The target was a putative von Hippel-Lindau protein from ticks (Ixodoidea), with the sequence: MSAGDVPPGLSGPSLVPSFVRFVNRTGRRVDVIWLDYNGTRVKYKSLEPAQVFDVDTFVNHPWIFRDSLTHDRLVVRHREVFLPPEPGRAGPGGERTRRIVPITLPVYSLKENCFQEIRKRIAPPDAICKTEIPTALQQEFLQFLQQR

The starting design was a minibinder of 65 residues in three helices: DDYYEEQLRNMPPEERQLVAYAFQLIMRDDAERDDDDGDEESRRERRRRREIARAAVEAFLRLAR

Structure prediction before any mutation:
């Protein structure tokens, strides 16, 4: 397996700086999370819809994004793990520009969309066990609720 | 639109039950707000139900995204 095939789960050496502006382009409150040198999730900021967050980071430092309330996964350019890009050329006058990084909703599968709608509308969550939905799907739903 | 329709068409029958349940919950929540009307309100109620059903179908399709 080549080194570029799987996104890293942790930060590598801080060698090449990268300057980004995260923009929440969802209707969700978004946690912006850095994966540190040990792979531990470090929440840097929560963004309300349309809010931005400027961060000075490094090329080998992965970031992930989650709905603050539900932990639903969010994406940048269809990927769950964002790797900051190498900085571009300096603009006229030598100024560094920030790379705009829009956070968006993924295309959730039909099953995931159903789970999200059911989660919003039933209480307690184990009420799904009283339905005619097959037991395997009931179990999948309960696992979905435990997502981190 | 065609993407989620294809997913629904290819679903095992038991997974279609999950979709039906989600849709029922969407419709339930909208209907619970509709149960206090008179005769002139009957026309508004029918229009409101049609709008809710349309919104629920659109929400269902959005859920499939």
């Amino acid at each position: 397996m080549s080194a570029g095939d799987v996104p890293p789960g942790l930060s590598g050496p801080s060698l090449v700086p990268s300057f980004v502006r995260f923009v929440n382009r969802t209707g969700r409150r978004v946690d912006v999370i850095w994966l540190d040198y040990n792979g531990t999730r470090v929440k840097y900021k929560s963004l309300e819809p349309a809010q931005v967050f400027d961060v000075d980071t490094f090329v080998n430092h992965p970031w992930i994004f989650r709905d603050s309330l539900t932990h639903d996964r969010l994406v940048v350019r269809h990927r769950e793990v964002f790797l900051p890009p190498e900085p571009g050329r300096a603009g006229p006058g030598g100024e560094r520009t920030r790379r705009i990084v829009p956070i968006t909703l993924p295309v959730y599968s039909l099953k995931e969309n159903c789970f999200q709608e059911i989660r919003k509308r039933i209480a307690p969550p184990d009420a799904i066990c009283k339905t005619e939905i097959p037991t395997a799907l009931q179990q999948e739903f309960l696992q979905f609720l435990q997502q981190r | 639109d065609d993407y989620y329709e294809e997913q629904l068409r290819n679903m095992p029958p038991e997974e279609r039950q999950l979709v039906a349940y989600a849709f029922q919950l969407i419709m339930r929540d909208d209907a619970e707000r509709d149960d206090d009307d008179g005769d002139e309100e009957s026309r508004r109620e029918r229009r409101r139900r049609r709008e809710i059903a349309r919104a629920a179908v659109e929400a269902f399709l959005r859920l499939a995204r």

The site centred on a target helix carrying Leu110, Cys114, Phe115 and Ile118, a nonpolar strip bordered by Lys111, Asn113, Glu117 and Arg121. In the starting design, Tyr4, Gln7 and Leu8 of the binder's first helix gathered around target Leu110, while Leu18, Tyr21, Ala22 and Leu25 of its second helix followed the strip toward target Arg121. All structures and binding effects described here were predicted by computation, and none was measured.

The first mutant, Arg49Ile, outperformed the starting design in silico. Arg49, in the binder's third helix, had made no lasting contact with the target, whereas isoleucine lay against target Asn113 and Glu117. Elsewhere, binder Gln17, Leu18 and Tyr21 gained contacts with target Glu132, Leu137 and Ile122, respectively. Even polar side chains offer carbon atoms for packing, and a compact isoleucine probably used them better than a mobile arginine. This mutant became the running best.

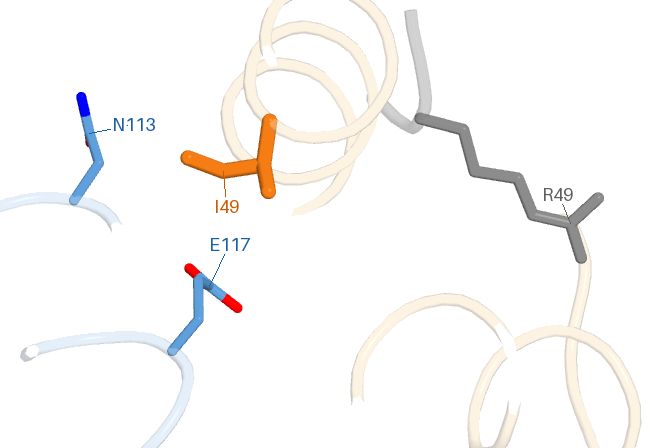
Arg49Ile beside target Asn113 and Glu117, with the old binder laid onto the new pose, the old side chain gray, the new one orange and target residues blue. In every panel, a dashed line is a polar contact in that particular model; the text counts only contacts that most of the models share.

Glu45Arg, also in the third helix, was inferior to the running best by the score. Binder Glu45 had formed a salt bridge with target Arg28 and rested against target Leu105, but arginine kept neither partner. Binder Asp39 also let go of target Pro49, and binder Glu41 of target Arg25 and Thr26. Replacing attraction with repulsion presumably loosened this whole region, and the mutation was dropped.

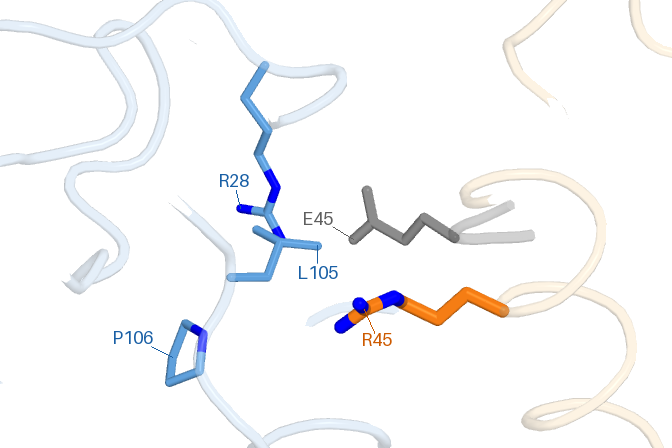
Glu45Arg with target Arg28, Leu105 and Pro106.

Leu25Phe, in the second helix, was superior by the score. Leucine had touched target Ile118, Arg121 and Ile122, while phenylalanine touched only Arg121. Binder Phe23 newly met target Cys114 and Glu117, although binder Glu14, Gln17 and Val19 lost contacts. An aromatic ring can lie favorably against arginine, and this or the recruitment of Phe23 may have outweighed the losses. The running best now carried Arg49Ile and Leu25Phe.

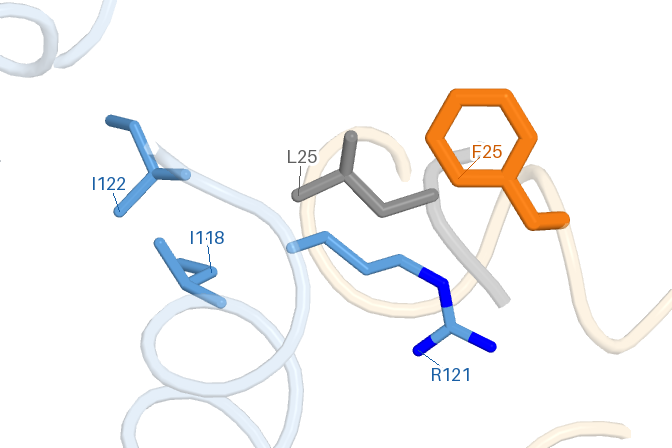
Leu25Phe with target Ile118, Arg121 and Ile122.

At the neighboring position, Gln24Arg underperformed the running best in silico by a wide margin. Glutamine had lacked a steady partner, and arginine formed a salt bridge with target Glu132. Meanwhile binder Leu18 exchanged target Leu137 for Ile133, and binder Glu15 paired with target Lys111. Exposed salt bridges often contribute little, and the helix may have shifted unfavorably, but the contacts did not clearly explain so large a decline. Gln24 stayed.

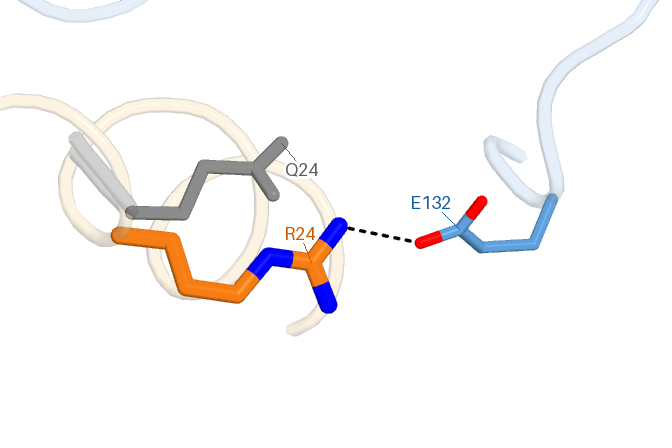
Gln24Arg with target Glu132.

Ile52Met, in the third helix, was expected to hurt binding. Isoleucine had only grazed target Asn113, whereas the longer methionine settled against both Asn113 and Leu110. Some second-helix contacts appeared, but binder Tyr4 lost target Ser109, and binder Phe23 lost target Cys114 and Glu117. Methionine may have reached the target by displacing useful neighbors, and it was not retained.

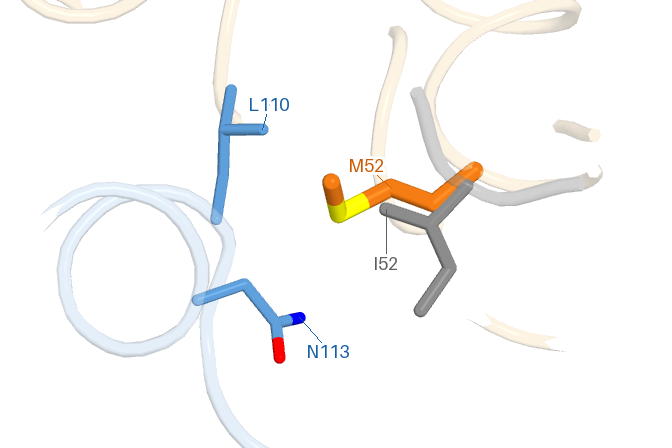
Ile52Met with target Leu110 and Asn113.

Glu45Arg was then tried in the presence of Phe25, and was far inferior to the running best by the score. This time arginine found target Val107, but it again gave up the salt bridge to target Arg28 and the packing against target Leu105. Binder Tyr4 also lost a hydrogen bond to target Asn113. The new contact was apparently a poor substitute for the charge pair, and Glu45 was kept.

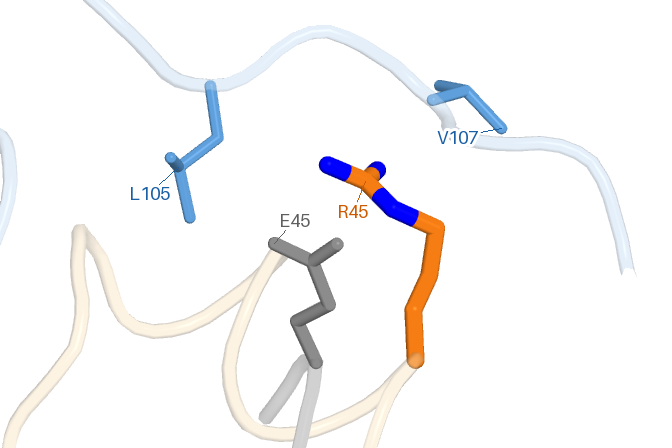
Glu45Arg with target Leu105 and Val107, the old binder laid onto the new pose.

Arg50Lys was about level with the running best by the score. Neither side chain at this third-helix position engaged the target steadily, and the other contacts were unchanged. The result suited an exchange that preserved positive charge away from the interface. The running best kept Arg50.

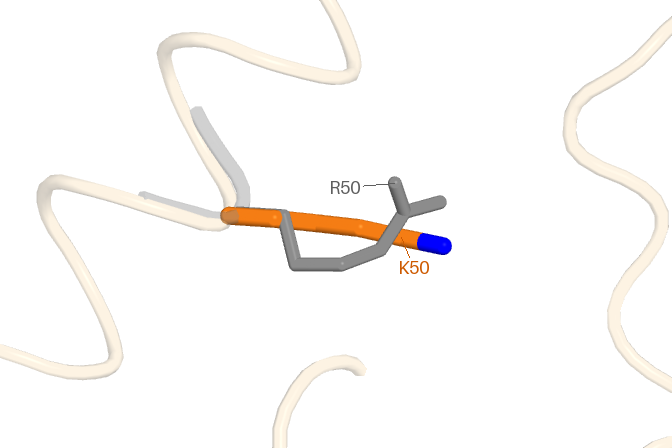
Arg50Lys, with no target residue near enough to be drawn.

Asp35Ser, in the loop before the binder's third helix, was expected neither to help nor to hurt appreciably. Aspartate and serine both lacked a stable target contact. A salt bridge appeared between binder Glu41 and target Arg25, but it brought no evident net benefit, and the mutation was not carried forward.

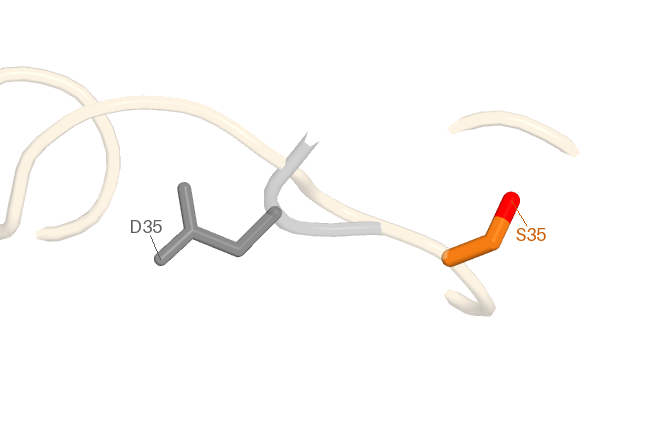
Asp35Ser, with the old binder laid onto the new pose and no target residue close enough to show.

Glu45Leu greatly underperformed in silico. Where glutamate had engaged target Arg28 and Leu105, the mutant could not be placed reliably on the target at all. Leucine offers nonpolar surface and would not repel arginine, but it cannot form a salt bridge. Taken with the arginine mutants, this suggested that losing the negative charge was itself damaging. Glu45 again remained.

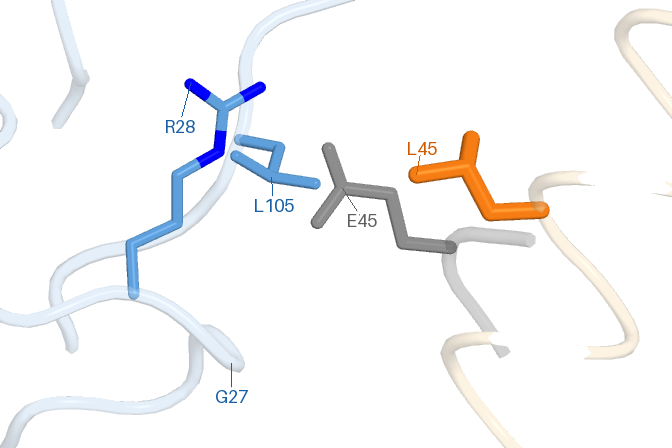
Glu45Leu with target Gly27, Arg28 and Leu105.

One helical turn away, Glu41Lys was expected to hurt binding severely. Binder Glu41 had lain against target Arg25 and Thr26, and with lysine no trustworthy arrangement of the complex emerged. Since this target loop carried both Arg25 and Arg28, it probably welcomed an acidic side chain and repelled a basic one. The mutation was discarded.

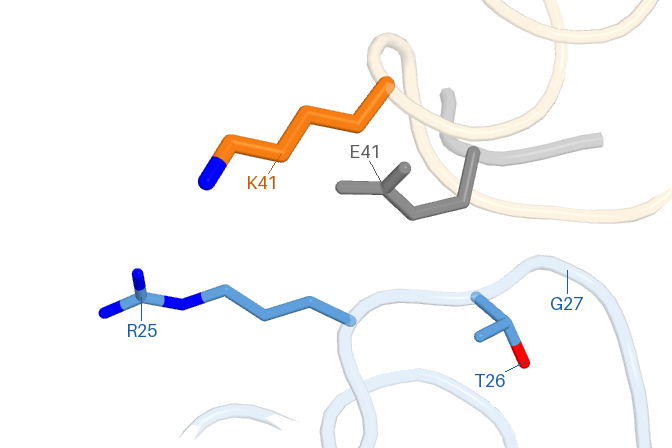
Glu41Lys with target Arg25, Thr26 and Gly27.

In the first helix, Tyr4Asp proved far inferior by the score. Tyrosine had packed against target Ser109 and Leu110 while hydrogen bonding to target Asn113 and the backbone of target Tyr108. With aspartate, the binder's position became uncertain. A short, charged side chain presumably could supply neither the ring's packing surface nor its reach, and Tyr4 was retained.

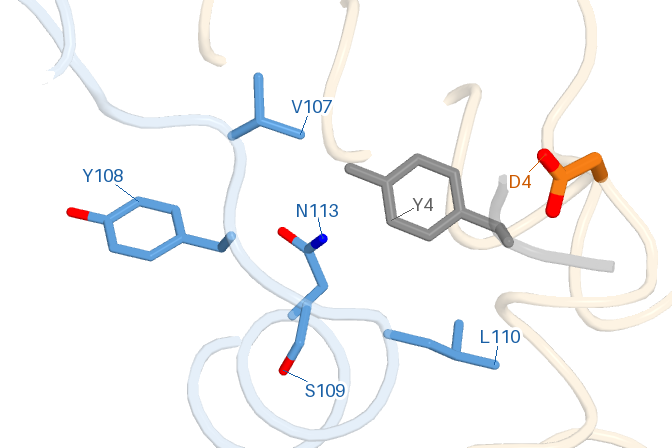
Tyr4Asp laid onto the earlier design's pose, with target Tyr108, Ser109, Leu110 and Asn113.

Tyr21Phe performed about as well as the running best in silico. Tyrosine, in the second helix, had contacted target Ile118, Thr131 and Ile133; phenylalanine kept these partners and added target Ile122. The ring therefore seemed to matter more than the hydroxyl on this largely nonpolar patch. With no clear gain, Tyr21 stayed.

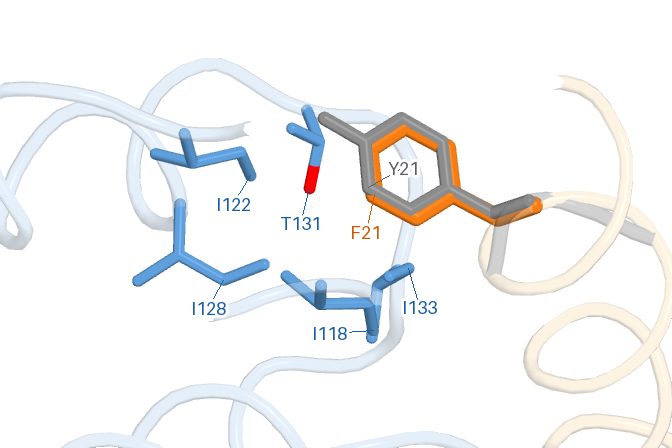
Tyr21Phe with target Ile118, Ile122, Ile128, Thr131 and Ile133.

Ala22Val underperformed heavily in silico. Binder Ala22 had sat against target Cys114 and Ile118, in the middle of the strip. Valine kept those contacts and reached target Glu117, but binder Phe23 lost that same residue and binder Tyr4 lost target Ser109. The likely causes were crowding between closely packed helices and the weaker helix preference of a side chain branched at its beta carbon. Alanine was kept.

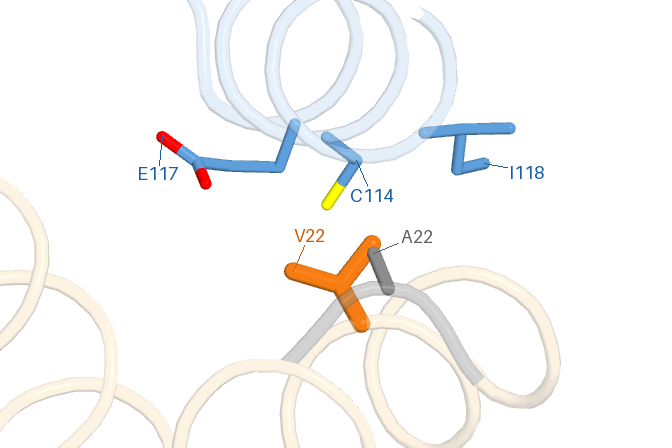
Ala22Val with target Cys114, Glu117 and Ile118.

Phe23Glu was expected to hurt a great deal. The binder's ring had covered target Cys114 and Glu117, whereas the mutant yielded no dependable model of the complex. Glutamate removed aromatic surface and would have put a negative charge beside target Glu117, either of which could have been responsible. The running best was unchanged.

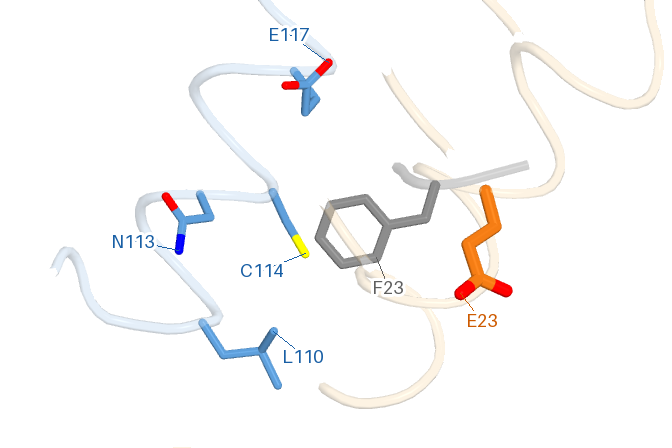
Phe23Glu with target Leu110, Asn113, Cys114 and Glu117.

Ala22Ile was much inferior to the running best by the score. Isoleucine touched target Cys114 and Ile118, just as alanine had, but binder Tyr4 lost its hydrogen bonds to the target, and binder Arg33 came close to the like charge of target Arg121. As with valine, a larger branched side chain appeared to disturb the fit well beyond its own position. Ala22 remained.

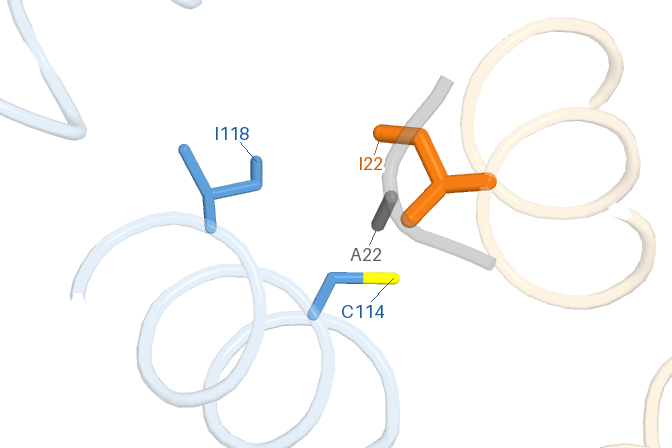
Ala22Ile with target Cys114 and Ile118.

Leu8Ile, in the first helix, underperformed in silico. Both isomers contacted target Leu110, and binder Glu14 and Val19 even gained contacts with target Pro134 and Cys114, respectively. The contacts thus left the result unexplained, although leucine may have offered a better shape or a steadier helix. The mutation was set aside.

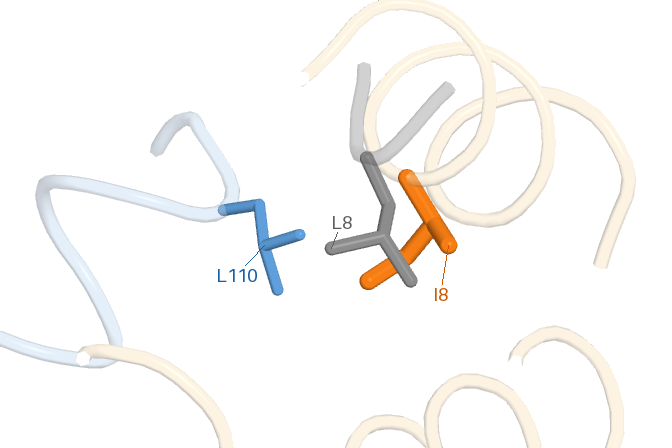
Leu8Ile with target Leu110.

At the same position, Leu8Asn was far inferior by the score. Leucine had rested on target Leu110, but with asparagine the binder had no well-defined placement. Asparagine is polar and a poor helix former, so it was probably less able than even isoleucine to stand in for leucine on this nonpolar surface. Leu8 was kept.

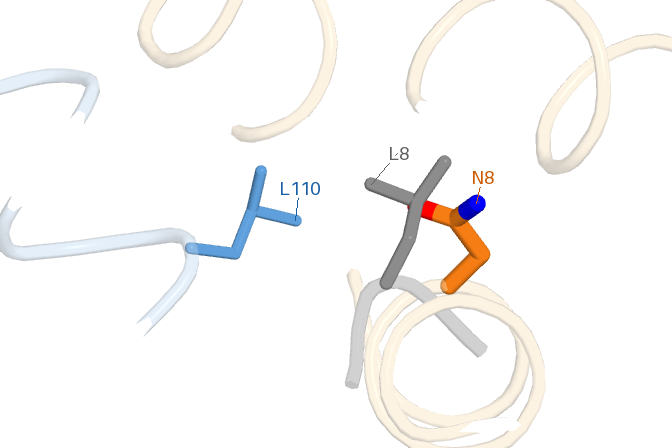
Leu8Asn laid onto the earlier design's pose, with target Leu110.

Gln17Ala, in the second helix, was expected to hurt binding greatly. Glutamine had only brushed target Glu132, and alanine made similarly slight contact with target Pro134. Among other shifts, binder Leu18 traded target Leu137 for Ile118, and binder Phe23 lost target Glu117. The helix may have resettled, but these contacts did not account for the size of the effect. Gln17 was retained.

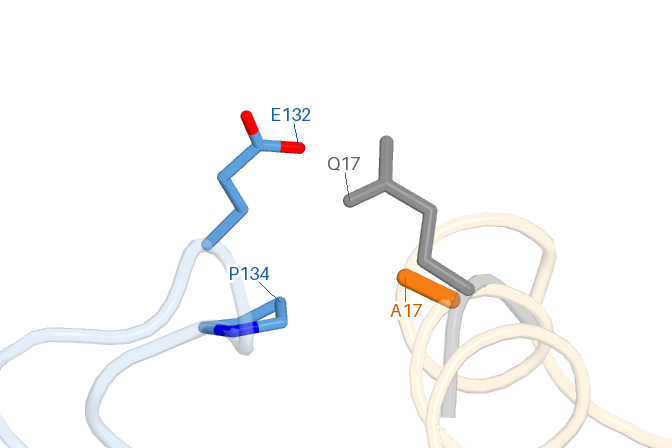
Gln17Ala with target Glu132 and Pro134.

The best design overall carried Arg49Ile and Leu25Phe. It was far superior to the starting design by the score, and its interface was predicted with confidence. Its sequence was: DDYYEEQLRNMPPEERQLVAYAFQFIMRDDAERDDDDGDEESRRERRRIREIARAAVEAFLRLAR

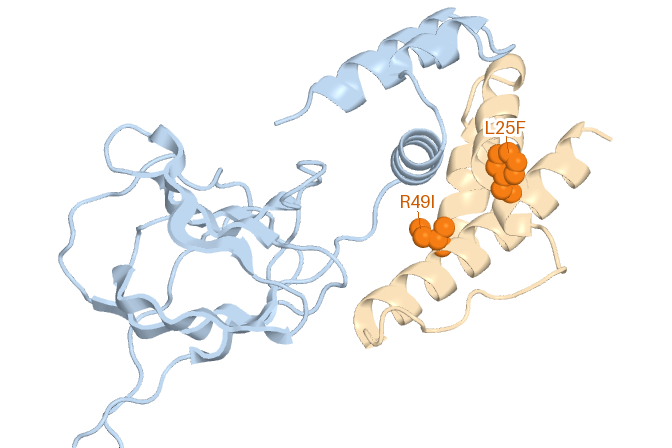
The whole final complex, with the target pale blue, the binder pale orange and the side chains introduced by Leu25Phe and Arg49Ile as orange spheres.

The predictions favored a binder that covered the target's nonpolar strip with closely fitted side chains. Around target Leu110, they favored Tyr4 for its ring and hydrogen bonds and leucine at position 8, with binder Gln7 bonding to the target backbone. Along the binder's second helix, they favored a small alanine at 22, an aromatic ring at 21 with or without a hydroxyl, and phenylalanine at 23 and 25, while Leu18 and Val19 supplied further packing. The third helix did best with nonpolar Ile49 against target Asn113 and Glu117, and with acidic Glu41 and Glu45 facing target Arg25 and Arg28. Binder positions 35 and 50 tolerated the mild changes tried.

The predictions disfavored positive charge at binder positions 24, 41 and 45, loss of the acid at 45, branched bulk at 22, and the polar replacements tried at 4, 8 and 23. They also argued against isoleucine at 8, methionine at 52 and trimming Gln17 to alanine. An added contact or salt bridge was no assurance of better predicted binding, since several mutants gained one while disturbing the fit elsewhere.